Scientist: A tyrosine at the start of a target helix meets two binder helices at once. It belongs to a bacterial polymerase beta nucleotidyltransferase domain-containing protein, whose sequence is: MQRLLTENIDRIRALCISYNVKSLFAFGSVCTDRFNEESDVDLLISFNPMEYGEYADTYFELAEKFENLLHRPVDLVTDKSLSNPYFIESINQTKTLIYGA

The starting minibinder is: NINKLTQDTVQGILSFLKINKEYLKYRIRRGPTKELKSLLLAAEKIEAYALAYKNKTKFTRFEIMAVIRIARWAQEWVGDNVIKLIKEELENQ

A model of the two together, with the target as the first chain:
């Protein structure tokens, strides 16, 4: 796991608590030696149940807070976005648990 | 040109949300439910995020990613649920 994530891990976990996050994984280049200054941070997130309006605010606000904390563009992928089995397998090959179960 | 593509994406999102909001308002007039009101609120919130980019011609990498997140949410969360509602209405006619 990249130093970018490990140095901020407590703040990342505090945000997850504040925003009703069930689980958070990192995946993609941030979990490999290929991560560089031009790389985005790829995160897979699942939320505890909430209404659509609350979910929208939670998702967009949290994405911006992660970007502000990490100083990188963040691709915040949800379970709803996972429909391609090859993409799911690619995520599973690199994913690292950051928060939750 | 990524700036033009992003610009067009923002305009597409705004047009898509306008149509979906009109349908949701129609459904609410006929029979308001908590679910319909929550979905309209979500559509209104997503639209507000997209409006921040309405007149932009150049986008940073952060802004492009923000537009991608808005597009993903609009298509997968609002559009998908509105399609289900339209299908239900057609089945009841």
């Amino acid at each position: 796991m990249q130093r970018l994530l490990t140095e901020n891990i407590d703040r990342i976990r505090a945000l997850c608590i504040s925003y009703n996050v069930k689980s958070l994984f990192a995946f993609g280049s941030v979990c490999t030696d290929r991560f560089n200054e031009e790389s985005d941070v790829d995160l897979l997130i699942s939320f505890n149940p909430m209404e659509y309006g609350e979910y929208a605010d939670t998702y967009f606000e949290l994405a911006e807070k992660f970007e502000n904390l990490l100083h990188r563009p963040v691709d915040l992928v949800t379970d709803k976005s996972l429909s391609n089995p090859y993409f799911i397998e690619s995520i599973n090959q690199t994913k690292t648990l950051i928060y939750g179960a | 040109n990524i700036n033009k593509l992003t610009q067009d994406t923002v305009q597409g999102i705004l047009s898509f949300l306008k149509i979906n909001k009109e349908y949701l308002k129609y459904r609410i007039r006929r029979g308001p439910t908590k679910e319909l009101k929550s979905l309209l609120l979500a559509a209104e919130k997503i639209e507000a995020y997209a409006l921040a980019y309405k007149n932009k011609t150049k986008f940073t990498r952060f802004e492009i990613m923000a537009v991608i997140r808005i597009a993903r949410w609009a298509q997968e969360w609002v559009g998908d649920n509105v399609i289900k509602l339209i299908k239900e209405e057609l089945e009841n006619q």

What surrounds that tyrosine?

Colleague: That is target Tyr52, at one end of an aromatic face that continues through Tyr55, Tyr59 and Phe60. Nearby, a target strand and loop present the acidic Asp75 and Asp40. The binder covers this site with helices 2 and 3. All the structures and binding outcomes we discuss are computed predictions, not measurements.

Scientist: How does the first trial, F62L in binder helix 3, fare?

Colleague: It is expected to hurt, so the start remains the incumbent, our best design so far. Binder Phe62 rests against target Glu67, His71, Arg72 and Pro73, whereas leucine reaches only Pro73. Binder Asn81 also loses its hydrogen bond to target Tyr52. The broad ring probably covers this patch in a way leucine cannot.

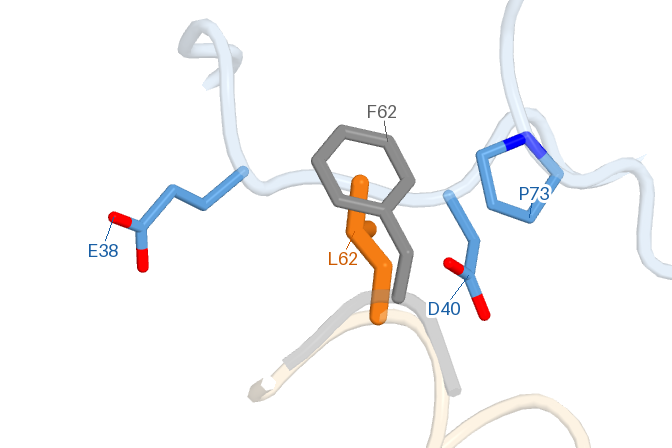
F62L near target Glu38, Asp40 and Pro73, with the old binder overlaid on the new pose, the old side chain gray, the new orange and target residues blue. In every panel, a dashed line is a polar contact in that particular model; a bond that most other predictions lack is treated as absent in the text.

Scientist: What about W73M, further along that helix?

Colleague: That is expected to help greatly, and it becomes the incumbent. Binder Trp73 lies against target Tyr55, Ala56, Tyr59 and Phe60. Methionine keeps the aromatic partners but drops Ala56, and binder Arg61 eases away from target Glu38. Those losses don't explain the gain; perhaps a slimmer side chain settles among the rings more easily.

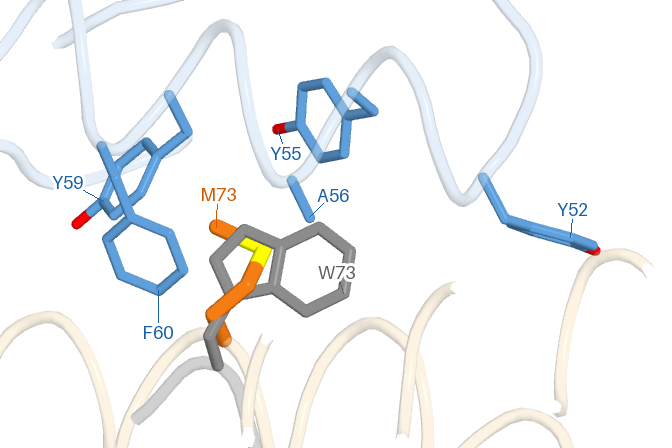
W73M with target Tyr52, Tyr55, Ala56, Tyr59 and Phe60.

Scientist: And I70M, a turn earlier?

Colleague: No real change is expected, so isoleucine stays. Either side chain leans on target Phe60. Elsewhere, binder Leu41 gains contact with target Gly53, while binder Tyr49 loses its hydrogen bond to target Asp57 and binder Arg61 leaves target Pro73.

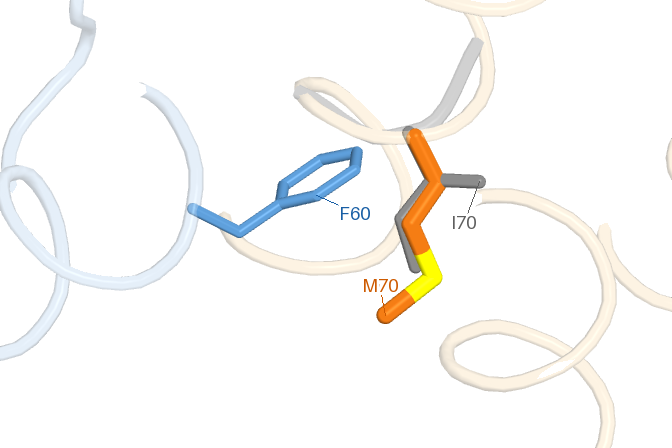
I70M beside target Phe60.

Scientist: What does S38N do in binder helix 2?

Colleague: It is expected to be neutral and isn't kept. In the incumbent, binder Ser38 sits against target Tyr52, and asparagine does likewise, though binder Asn81 loses its packing against that ring. Either small polar residue seems acceptable.

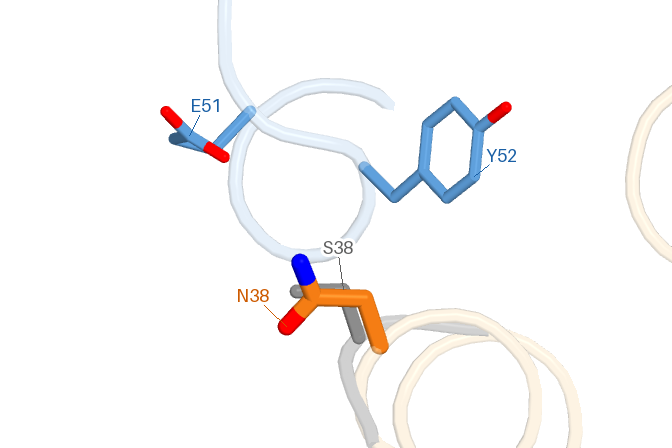
S38N with target Glu51 and Tyr52.

Scientist: How about I68K, in helix 3?

Colleague: This edit is expected to help and is carried forward. Binder Ile68 has no consistent partner, but lysine reaches target Asp75 and forms a salt bridge. Binder Arg72 also gains hydrogen bonds to target Tyr59 and the Leu76 backbone, and binder Arg61 again nestles against target Glu38. A long, positive side chain plausibly suits this acidic spot on the strand.

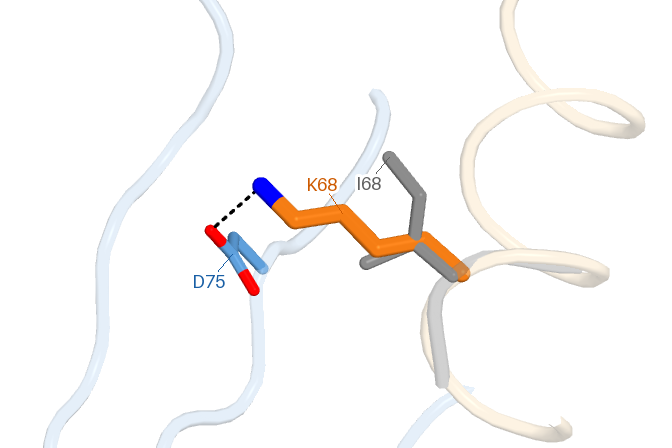
I68K beside target Asp75.

Scientist: E35Q removes a charge from helix 2. Does that matter?

Colleague: It is expected to make little difference, and the incumbent stands. Both binder Glu35 and the glutamine only graze target Tyr52, so there is probably little interaction to alter.

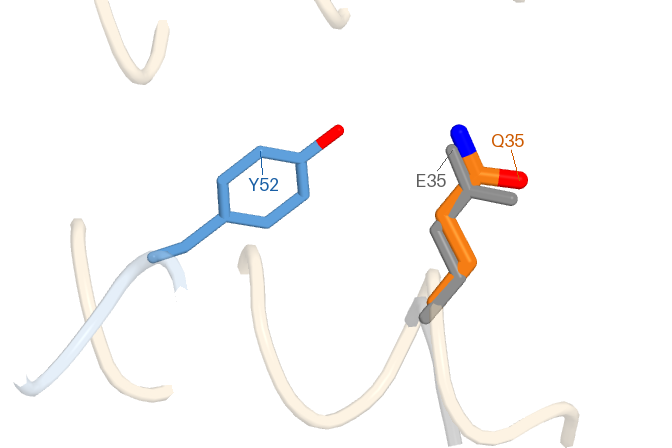
E35Q near target Tyr52.

Scientist: What happens with R72W, in binder helix 3?

Colleague: Tryptophan is expected to hurt, so arginine stays. Binder Arg72 forms a salt bridge with target Asp75, hydrogen-bonds to Tyr59 and the Leu76 backbone, and touches Val77. Tryptophan trades all that for a hydrogen bond to target Thr78 and contact with Ser81. A neutral ring apparently cannot replace arginine's charge and spread of hydrogen-bond donors.

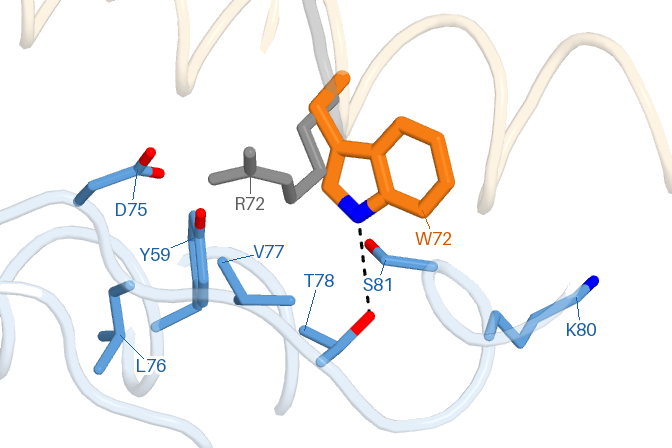
R72W with target Tyr59, Asp75, Leu76, Val77, Thr78, Lys80 and Ser81.

Scientist: And W77L, in the same helix?

Colleague: Leucine is expected to help, and joins W73M and I68K in the incumbent. Binder Trp77 contacts target Tyr52, Tyr55 and Lys80; leucine keeps the tyrosines and exchanges Lys80 for Ala56. Binder Glu76 now touches and hydrogen-bonds to target Tyr55, and binder Arg72 reaches target Ser81. Less bulk may let the neighbours settle closer.

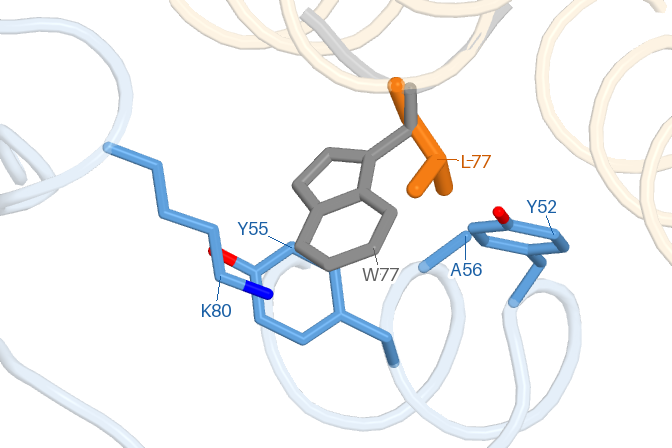
W77L among target Tyr52, Tyr55, Ala56 and Lys80.

Scientist: What comes of A42M, in helix 2?

Colleague: It is expected to hurt and is set aside. Binder Ala42 touches target Tyr52, and methionine adds Ala56. However, binder Leu77 loses its packing against target Tyr52, as does binder Glu76 against target Tyr55. The longer side chain may crowd helix 3, costing more than it contributes.

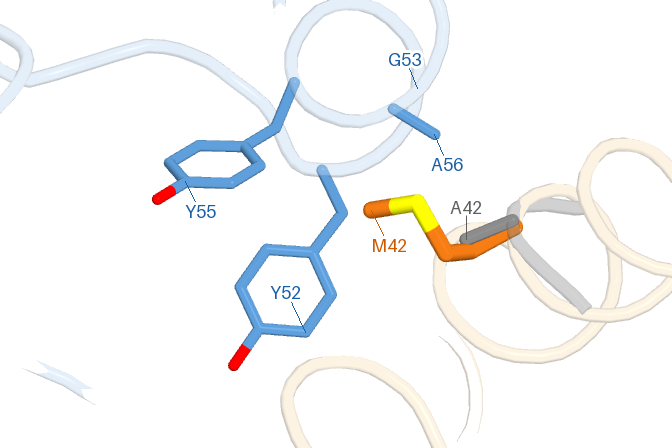
A42M with target Tyr52, Gly53, Tyr55 and Ala56.

Scientist: Back at binder position 35, how does E35M compare?

Colleague: It is expected to leave binding about level, so glutamate remains. In the current incumbent, Glu35 hydrogen-bonds to target Tyr52, while methionine merely brushes it. That bond seems to contribute little.

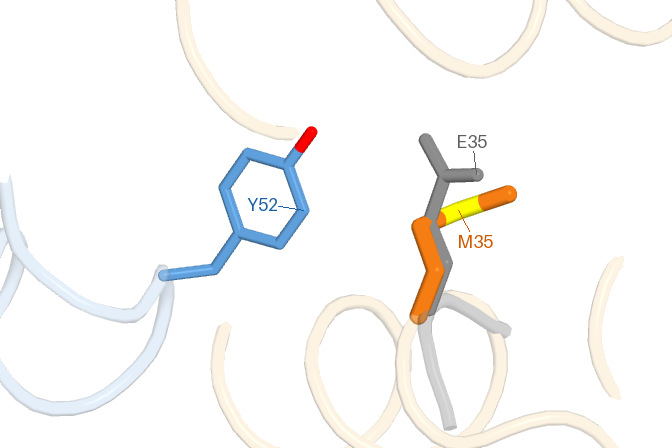
E35M near target Tyr52.

Scientist: What if helix 3 takes M73L?

Colleague: That is expected neither to help nor to hurt, and Met73 stays. Leucine keeps target Tyr55, Tyr59 and Phe60 and adds Ala56. Binder Ser38 gains a hydrogen bond to the target Tyr52 backbone, while binder Glu76 loses packing against target Tyr55. This position appears to prefer either medium-sized hydrophobic residue to tryptophan.

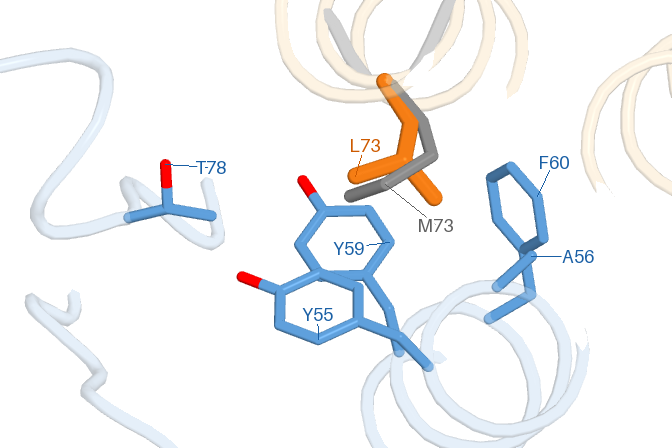
M73L among target Tyr55, Ala56, Tyr59, Phe60 and Thr78.

Scientist: Y49R adds a charge to helix 2. What is the outcome?

Colleague: Much the same binding is expected, so the incumbent holds. Both residues lie against target Phe60, and arginine replaces the tyrosine's hydrogen bond to target Asp57 with a salt bridge to Glu64. One polar link may simply offset the other.

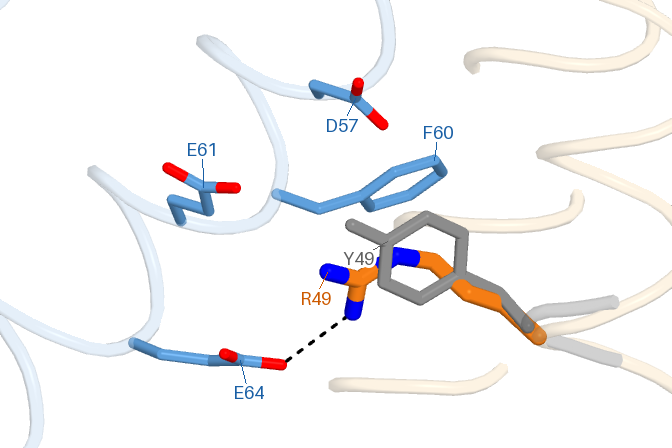
Y49R with target Asp57, Phe60, Glu61 and Glu64.

Scientist: And K45R, a turn back?

Colleague: It is expected to be an even swap and isn't adopted. Like binder Lys45, arginine contacts target Gly53 and forms a salt bridge with Asp57. It adds a hydrogen bond to the Gly53 backbone, and binder Met73 picks up target Ala56, but either positive residue seems sufficient.

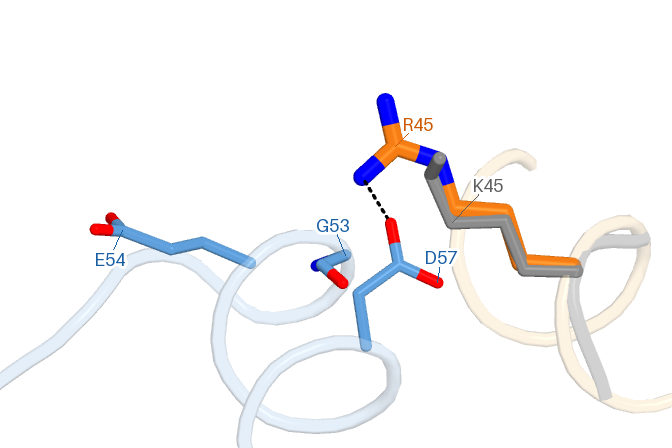
K45R beside target Gly53, Glu54 and Asp57.

Scientist: How does the trial of E35L go?

Colleague: No appreciable effect is expected, and binder Glu35 is retained. Leucine substitutes nonpolar contact with target Tyr52 for the hydrogen bond, while binder Arg72 loses touch with target Ser81. With glutamine and methionine also neutral, this position looks tolerant.

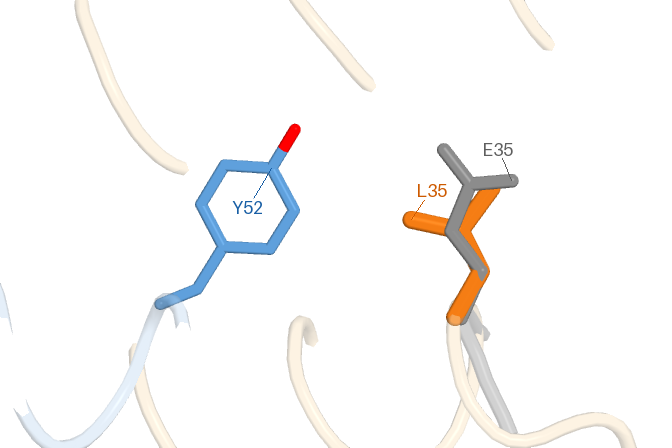
E35L near target Tyr52.

Scientist: What about L77I, in helix 3?

Colleague: The isomers are expected to perform alike, so leucine stays. Each meets target Tyr52, Tyr55 and Ala56. Binder Ile46 gains contact with target Ala56, while binder Arg72 and Met73 part from target Ser81 and Tyr55, respectively. Size may matter more here than branching.

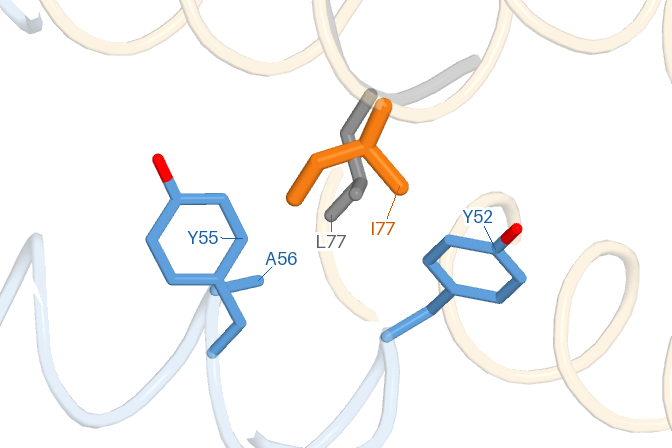
L77I among target Tyr52, Tyr55 and Ala56.

Scientist: And I46V, in helix 2?

Colleague: That is expected to change little, leaving the incumbent in place. Binder Ile46 only skims target Ala56 and Phe60, and valine, though shorter, rests against Phe60. The extra carbon seems dispensable.

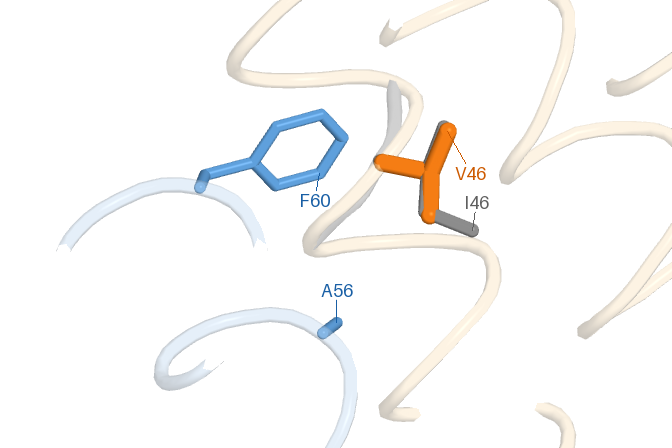
I46V beside target Ala56 and Phe60.

Scientist: Which variant ranks best overall?

Colleague: The one carrying I68K+W73M+W77L, which has a confidently modelled interface and is expected to bind far better than the start. Its sequence is: NINKLTQDTVQGILSFLKINKEYLKYRIRRGPTKELKSLLLAAEKIEAYALAYKNKTKFTRFEIMAVKRIARMAQELVGDNVIKLIKEELENQ

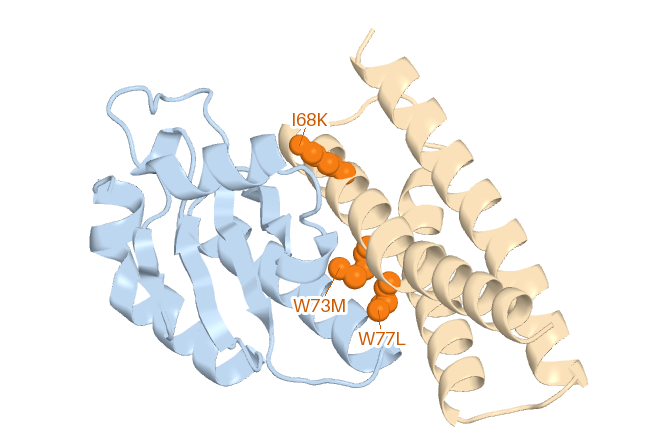
The whole final complex, with the target pale blue, the binder pale orange and the side chains of I68K+W73M+W77L as orange spheres.

Scientist: So what does this target want from a binder?

Colleague: The predictions favor an interface carried mainly by helix 3. Against the target's aromatic face, they prefer medium-sized hydrophobic residues to tryptophan: methionine or leucine at binder position 73, and leucine or isoleucine at 77. Toward target Asp75 they favor positive charge, supplied by binder Lys68 and Arg72. Binder Phe62 provides a broad ring for the patch around target Pro73. Binder Arg61, Met65, Arg69 and Glu76 also line the interface, though no edit tests them.

On binder helix 2, the predictions favor a small residue at 42, accept either lysine or arginine at 45, and tolerate the alternatives tried at 35, 38, 46 and 49. They argue against shrinking binder Phe62 to leucine, replacing binder Arg72 with tryptophan, or putting bulky side chains at 42, 73 or 77, where the binder meets the target's tyrosines.